Designing a nanobody against bacterial ribosomal protein bL9

How does a binder hold on to a surface that water already suits well? The site on bL9, a protein of the large ribosomal subunit, is mostly helical and mixes charged side chains with a few nonpolar ones. Covering a charged group strips away some of its water, and a binder has to repay that cost.

Target sequence: MEIILLKDFEKLGTRGQVVKVADGYGRNYLLPKKLAVAATPANRKWVEQLRTRFLKEEATEKADAEELATILANASVSFTRKAGEQQTLFGSVTSLDIAEGLAAQGFKIDRRKIHLDAPLKVLGEYDVAVKLHRDVTTSIKVKIAAEGEAPSATPAPAEAKPAEKGAS

Starting nanobody: QVQLVESGGGLVQAEGSLRLSCLVSGDTFSRASVGWYRQAPGKQREFVARISRDGTIIYADSVRGRFTISKDNSKKTLYLQMGSLQPEDTAVYYCRLRGGDDYWGQGTQVTVSS

Co-folded model of the target and the binder:
Amino acid sequence: MEIILLKDFEKLGTRGQVVKVADGYGRNYLLPKKLAVAATPANRKWVEQLRTRFLKEEATEKADAEELATILANASVSFTRKAGEQQTLFGSVTSLDIAEGLAAQGFKIDRRKIHLDAPLKVLGEYDVAVKLHRDVTTSIKVKIAAEGEAPSATPAPAEAKPAEKGAS
Amino acid sequence: QVQLVESGGGLVQAEGSLRLSCLVSGDTFSRASVGWYRQAPGKQREFVARISRDGTIIYADSVRGRFTISKDNSKKTLYLQMGSLQPEDTAVYYCRLRGGDDYWGQGTQVTVSS
Repeated sequence: MEIILLKDFEKLGTRGQVVKVADGYGRNYLLPKKLAVAATPANRKWVEQLRTRFLKEEATEKADAEELATILANASVSFTRKAGEQQTLFGSVTSLDIAEGLAAQGFKIDRRKIHLDAPLKVLGEYDVAVKLHRDVTTSIKVKIAAEGEAPSATPAPAEAKPAEKGAS
Repeated sequence: QVQLVESGGGLVQAEGSLRLSCLVSGDTFSRASVGWYRQAPGKQREFVARISRDGTIIYADSVRGRFTISKDNSKKTLYLQMGSLQPEDTAVYYCRLRGGDDYWGQGTQVTVSS
């Protein structure tokens, strides 16, 4: 029988795909569990409309991520840490530390979106990637200064206004 | 059909508090990006706060630390708790929902007297 998948199946196909399955598998599992629908002309149209809605939702998520990227482009996070020889920290700055620093500035962002290959172990300034969406990545400045120096955390922490893309 | 109805605006003295609500009709609320924008007289509409679809919360710099956005999916209601209000916060506040299509409320007036 021919059916249209409503879910992704690793061995059968992706959602929205028309596939041919054994009659028993379709009739006794996929259809009753609402994991698929019969491949009728009406259901093909319905699934096409559903795909269109998912594409609109993805475009909305991308637009939201682009708005956030604009706001974050002016953000920076500063840390003061004890350092030894060669400006090496006794500890490190992790993606969790960066997420907490951003949260103190009002950006509640999942640390998993902060792409840091390894914890930062040396004083300095870093550009750290933040992946907000599959197609939207921005970077933030991370500054690590030695303890006992005047940590002018950020000389202008977003006094420059982010681009006003406003409501649309 | 999605409709957004803001409430809770009004006149408040400086340093006061106010809580805005946005009731959303329809079934898209829990899966949508929802937020607040505001427009002061003679200015462009500006972003205030958002809860993205993935739960990420974002505040504009000007309201960070004073405003708290939240939502209740069971009541289909978006909230904005506004504290330490200043005259500069005077504006029409708009609720926005993005969930495929883009929807705006009609706005609620917030006026902060000095």

All structures and outcomes here are computed rather than measured, so real binding may differ. Residues are numbered sequentially along each chain, not by an antibody scheme. Each variant is made from and compared with the working design, the best so far. At first this is the starting nanobody, which the model cannot place reliably on the target.

1. What happens with R31D and V34M in CDR1, together with T56F in CDR2? Prediction: the variant comes out behind. It reverses a charge and enlarges two side chains, but its placement remains uncertain, so no contact explains the loss.

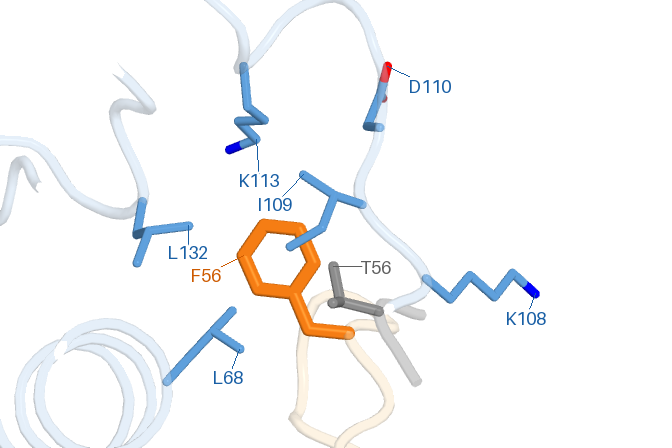
T56F is shown with target Leu68, Lys108, Ile109 and Asp110, with the old side chain gray, the new one orange and target residues blue. Only one of the repeated predictions is pictured each time, with dashes for its possible hydrogen bonds; a bond that most other predictions lack is treated as absent in the text.

2. How about D54T in CDR2, with R96D and R98K in CDR3? Prediction: this also falls behind. CDR3 becomes less positive and CDR2 loses an acid, but without a dependable pose the cause stays unclear.

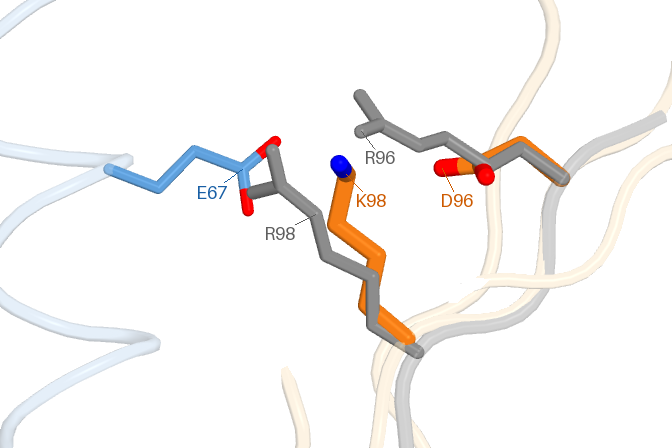
R98K and R96D appear with target Glu67, the old binder laid onto the new pose.

3. What if CDR2 alone changes, through D54H, I57D and I58Y? Prediction: the combination finishes behind the starting design. Two isoleucines give way to more polar groups and an acid changes position, yet there is still no settled interface to interpret.

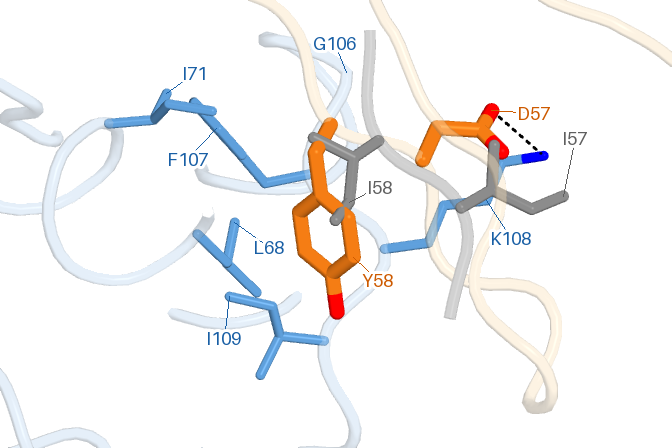
I58Y and I57D are drawn with target Leu68, Ile71, Phe107 and Lys108.

4. What does R50M do in CDR2? Prediction: it comes out about level, and the starting design stays. Methionine keeps a long side chain while dropping the charge. With neither design reliably placed, this says little about what the position needs.

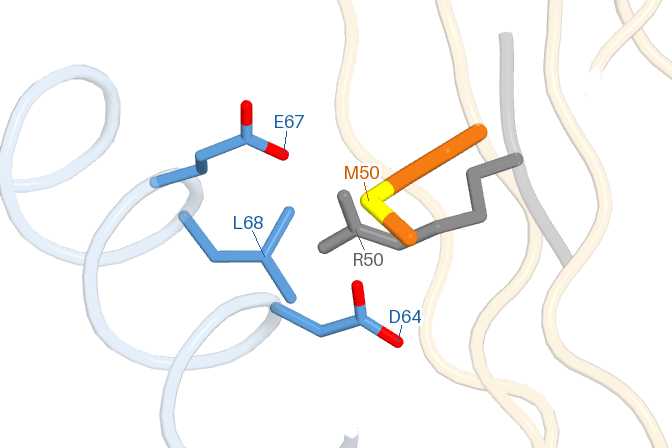
R50M is shown with target Asp64, Glu67 and Leu68.

5. What follows from R96K, which exchanges one positive side chain for another in CDR3? Prediction: the variant comes out far ahead and becomes the working design. The nanobody now takes a defined position on the target, although its Lys96 makes no consistent contact there. Direct contacts therefore do not explain the gain. Perhaps the slimmer lysine leaves neighbouring side chains room to settle.

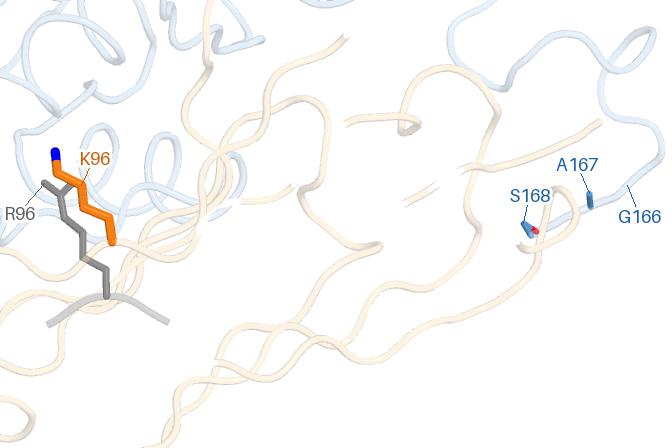
R96K is shown with target Gly166, Ala167 and Ser168.

6. How does an aromatic ring fare in CDR3, with R98F? Prediction: it lands far behind. The binder's Arg98 lies against target Thr60 and Ala63 and forms salt bridges with Asp64 and Glu67. With phenylalanine, the pose is no longer reliable. A ring can cover nonpolar surface but cannot pair with acids, which is a likely reason.

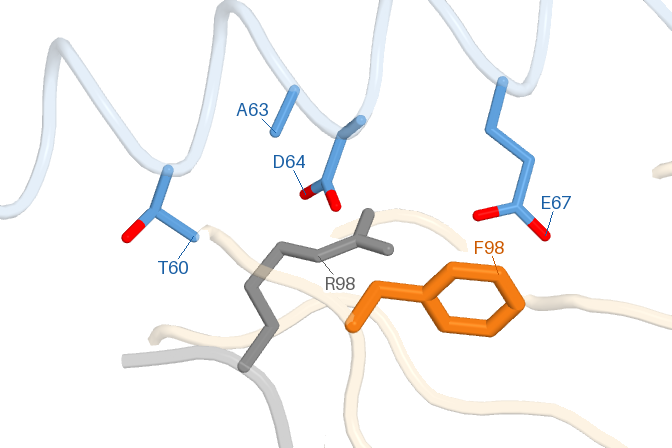
R98F appears with target Thr60, Ala63, Asp64 and Glu67.

7. What about a mutation in each CDR, namely S33T, R53L and R98K? Prediction: the trio comes out far behind. In the working design, Ser33 hydrogen-bonds to target Asp64, the binder's Arg53 pairs with target Glu57 and Glu61, and Arg98 pairs with Asp64 and Glu67. The variant has no dependable placement. All three mutations alter partners of the target's acids, so none can be blamed alone.

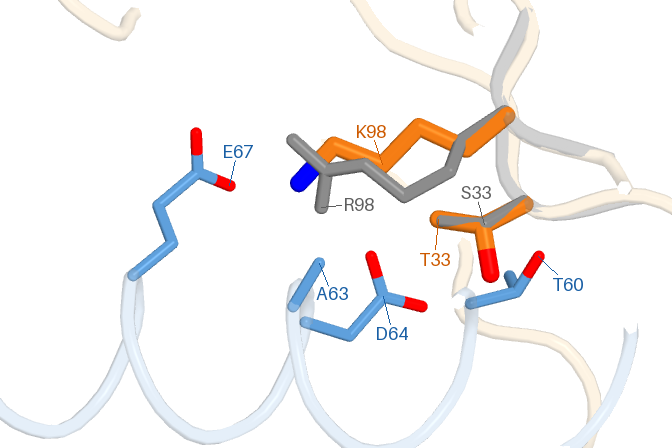
R98K and S33T appear with target Thr60, Ala63, Asp64 and Glu67, the variant laid onto the earlier design's pose.

8. Does A32S in CDR1 change the picture? Prediction: the two designs are roughly level, and Ala32 stays. Neither alanine nor serine keeps contact with the target, so the added hydroxyl seems to have no partner there.

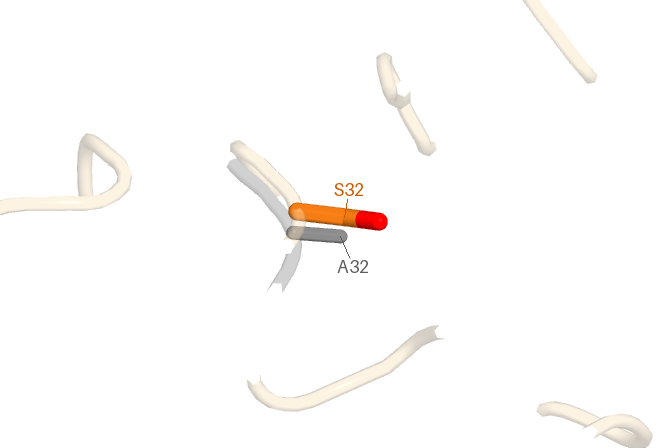
A32S is shown with no target residue close enough to draw.

9. What comes of R50K in CDR2? Prediction: this variant drops far behind. The binder's Arg50 rests against target Asp64, hydrogen-bonds to its backbone, and forms salt bridges with Asp64 and Glu67. Lysine preserves the charge, yet the pose becomes uncertain. Arginine's broad, flat tip donates hydrogen bonds in several directions, a geometry that lysine probably cannot reproduce here.

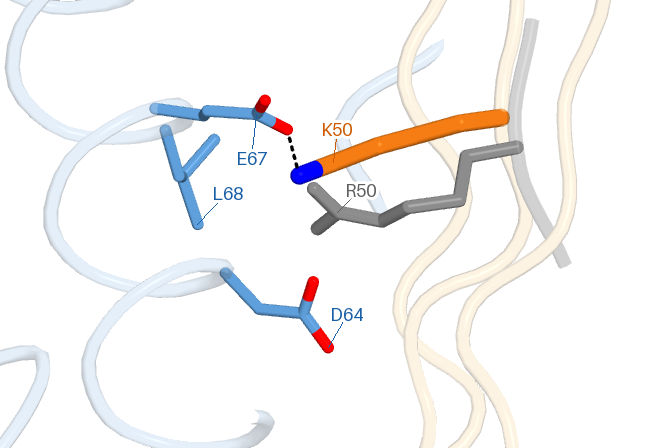
R50K is drawn with target Asp64, Glu67 and Leu68.

10. How do R53K and Y59F in CDR2 combine with G100E in CDR3? Prediction: together they come out behind. The binder's Lys53 keeps the salt bridge to target Glu61 but loses arginine's contacts with Glu57 and Thr60. Phe59 rests on target Gly106, which tyrosine only brushes. Glu100 trades glycine's backbone hydrogen bond to target Thr60 for a salt bridge with the target's own Arg53, while approaching the like-charged Glu57. Packing also changes elsewhere, so the lost polar contacts are only one plausible cause.

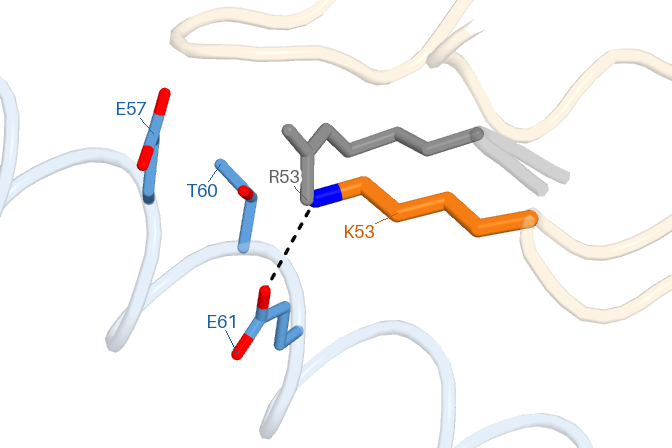
R53K is shown with target Glu57, Thr60 and Glu61.

11. What happens when G99Y adds a large side chain to CDR3? Prediction: the variant moves ahead and is carried forward. Glycine only grazes target Lys56 and Thr60, whereas tyrosine lies against Lys56 and Glu57. Those charged residues have nonpolar carbon stems, which likely suit a ring. The binder's Arg98 loses its salt bridge to Glu67 but gains a hydrogen bond to the backbone of target Ala63, and the backbones of binder Gly100 and target Lys56 now hydrogen-bond.

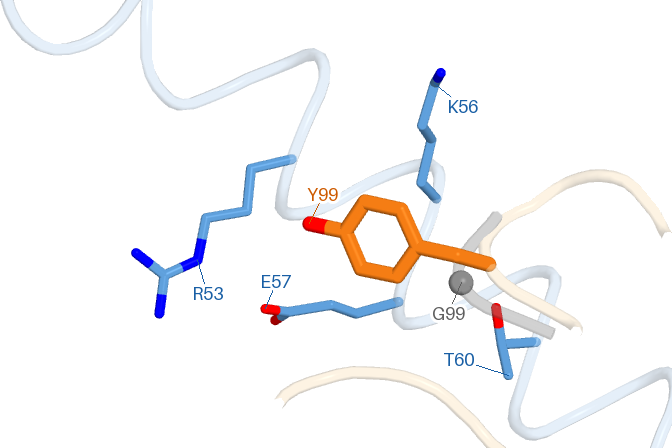
G99Y appears with target Arg53, Lys56, Glu57 and Thr60.

12. And S30A in CDR1, with Y99W and D101G in CDR3? Prediction: this set comes out ahead, and all three mutations enter the working design. Trp99 keeps the packing against target Lys56 and Glu57 and extends it to target Arg53. The binder's Arg98 regains its bridge to Glu67, while Ile58 loses contact with target Phe107. Positions 30 and 101 have no lasting target contact before or after. The larger ring may help, but so may the removal of an acid, and this variant cannot separate them.

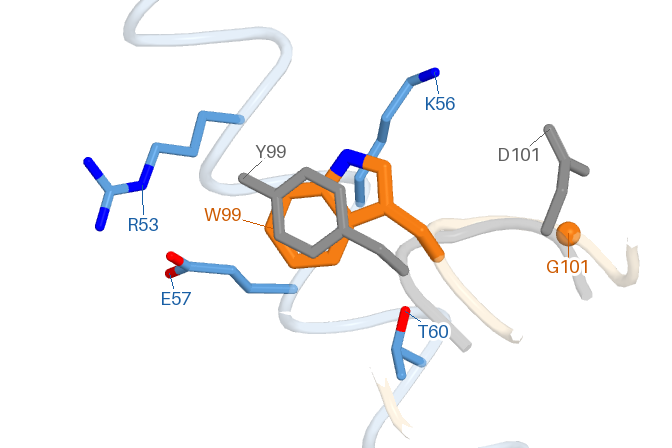
Y99W and D101G are drawn with target Arg53, Lys56, Glu57 and Thr60.

13. Where do R53K in CDR2 and R98G and Y103F in CDR3 leave the design? Prediction: far behind. Gly98 merely skims target Thr60, giving up arginine's salt bridges to Asp64 and Glu67 and its hold on Ala63. The binder's Lys53 still pairs with target Glu61 and adds a backbone hydrogen bond to Asp64, but loses the Glu57 bridge. Position 103 has no regular contact either way. Losing Arg98 is the likeliest cause, given R98F, though it is not isolated here.

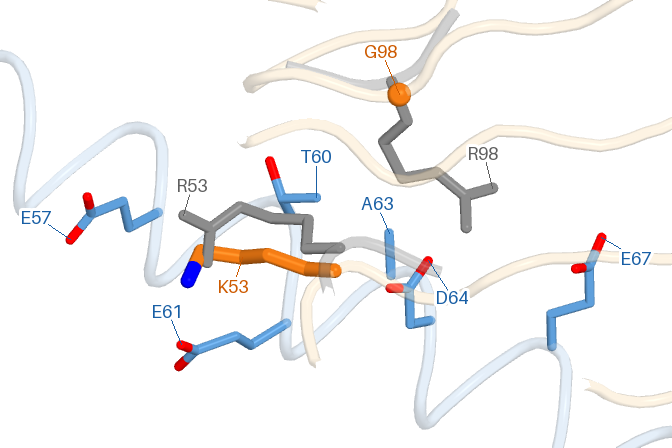
R53K and R98G appear with target Glu57, Thr60, Glu61, Asp64 and Glu67.

14. How does a neutral, polar side chain do in CDR2, with R50Q? Prediction: it trails far behind the working design. Glutamine hardly reaches target Asp64 and Glu67, the acids that arginine bridges. The pose shifts, binder Tyr37 stops packing against Glu67, and Arg98 loses its hydrogen bond to target Ala63. Taken with R50K, this suggests that the interface needs both arginine's charge and its shape.

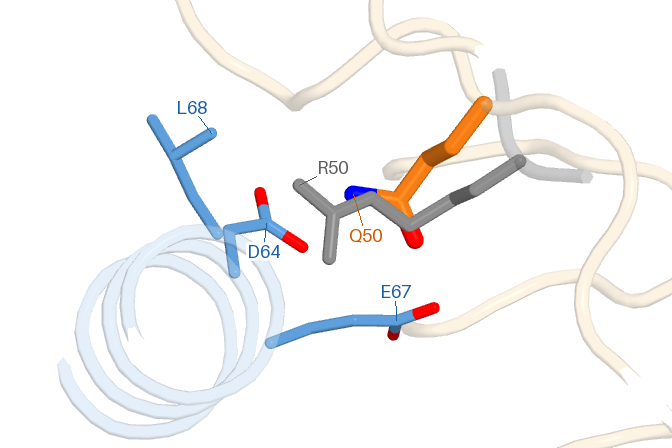
R50Q is shown with target Asp64, Glu67 and Leu68.

15. What is the effect of S33G in CDR1? Prediction: the variant ends up far behind. Serine's hydrogen bond to target Asp64 disappears, leaving glycine in faint contact with Thr60 and Asp64. The binder's framework Phe47 also comes away from target Glu67. The small hydroxyl probably helps satisfy an acid that the interface covers, and glycine may loosen the loop as well.

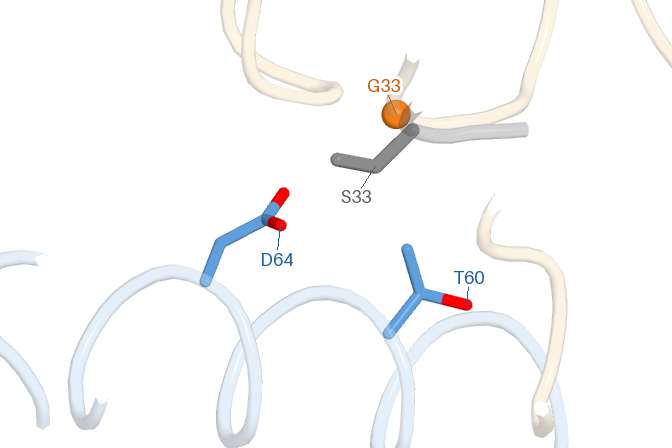
S33G is drawn with target Thr60 and Asp64.

16. What if W99E puts an acid in CDR3? Prediction: it comes out behind. Tryptophan spreads across target Arg53, Lys56 and Glu57, while glutamate makes only glancing contact with Lys56 and Thr60. No salt bridge forms despite the positive residues nearby. Binder Ile58 returns to target Phe107, apparently without making up for the ring's lost packing.

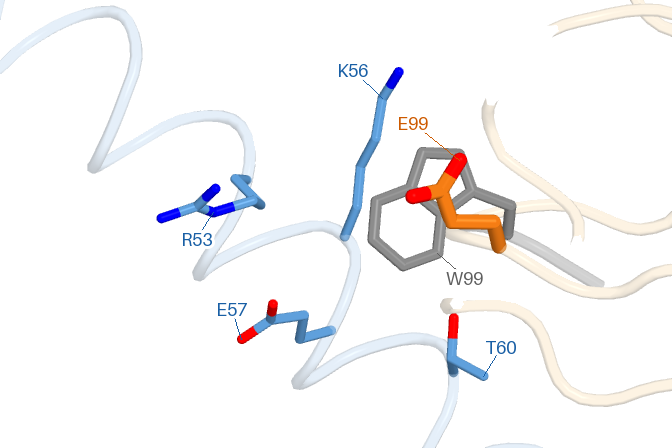
W99E appears with target Arg53, Lys56, Glu57 and Thr60.

17. How do T28V and R31D in CDR1 fare alongside W99F in CDR3? Prediction: the combination falls behind. The binder's Asp31 replaces a close approach of like charges with a salt bridge to target Arg53. Phe99 meets the same target residues as tryptophan, Ile58 again meets target Phe107, and position 28 still has no stable contact. These contacts do not explain the loss, although the smaller ring may cover less surface.

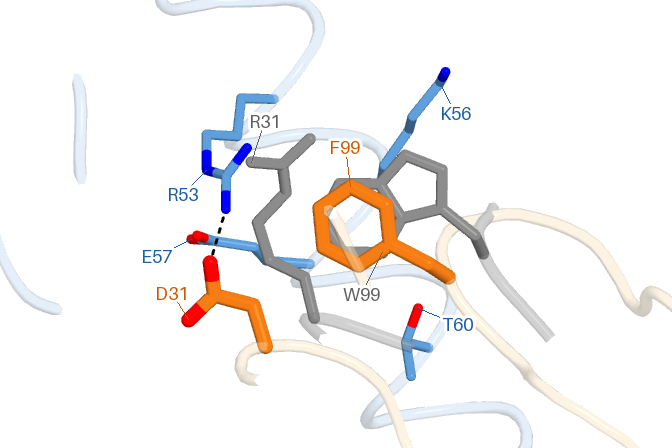
W99F and R31D are shown with target Arg53, Lys56, Glu57 and Thr60.

18. What does G100D do in CDR3? Prediction: it puts the variant far behind. The backbone of binder Gly100 hydrogen-bonds to target Thr60 and to the backbone of Lys56. Aspartate leans on Lys56 but loses those bonds, although the backbone of Trp99 picks up Thr60. Glycine probably allows a close approach that a side chain disturbs. Since the earlier G100E is also acidic, charge may contribute too.

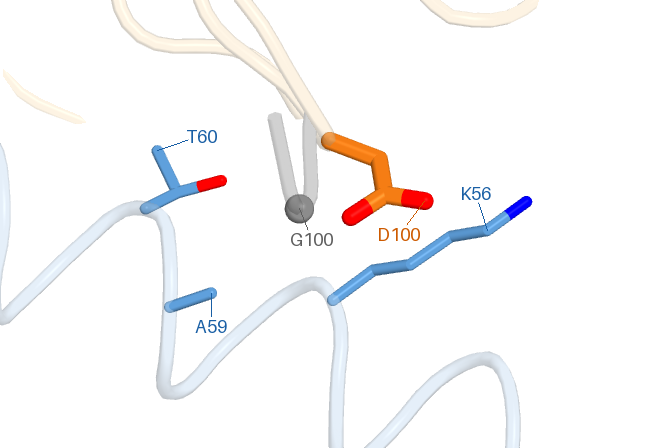
G100D is drawn with target Lys56, Ala59 and Thr60.

The best design overall is variant 12, which carries S30A, R96K, G99W and D101G relative to the start. It comes out far ahead of the starting nanobody in the prediction, with moderate confidence in the modelled interface.

Final sequence: QVQLVESGGGLVQAEGSLRLSCLVSGDTFARASVGWYRQAPGKQREFVARISRDGTIIYADSVRGRFTISKDNSKKTLYLQMGSLQPEDTAVYYCKLRWGGDYWGQGTQVTVSS

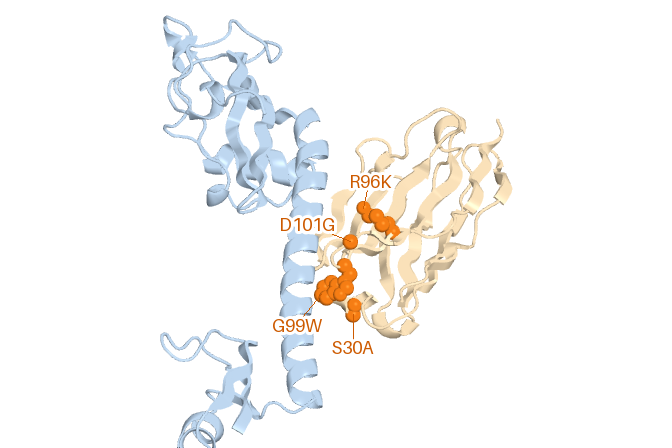
The whole final complex shows the target in pale blue and the binder in pale orange, with side chains that differ from the start as orange spheres.

So what does this target want from a binder? The predictions favor positive and hydrogen-bonding groups along its acidic helix face. Binder Arg50 and Arg98 pair with target Asp64 and Glu67, and Ser33 offers Asp64 a hydroxyl. Binder Arg53 pairs with Glu57 and Glu61, though it is never mutated alone. Position 96 does better with lysine than arginine, and in the final model that lysine bridges to Glu67.

Around this polar core, the predictions favor an aromatic ring at binder position 99, tryptophan in the best design, against target Arg53, Lys56 and Glu57, followed by glycine at 100 for backbone hydrogen bonding. Binder Tyr37, Phe47 and Ile58 add contacts around target Glu67, Leu68 and Ile71. The predictions disfavor acids at 99 or 100, removal of the Ser33 side chain, and replacement of Arg50 or Arg98. At position 50, even a side chain of the same charge falls short.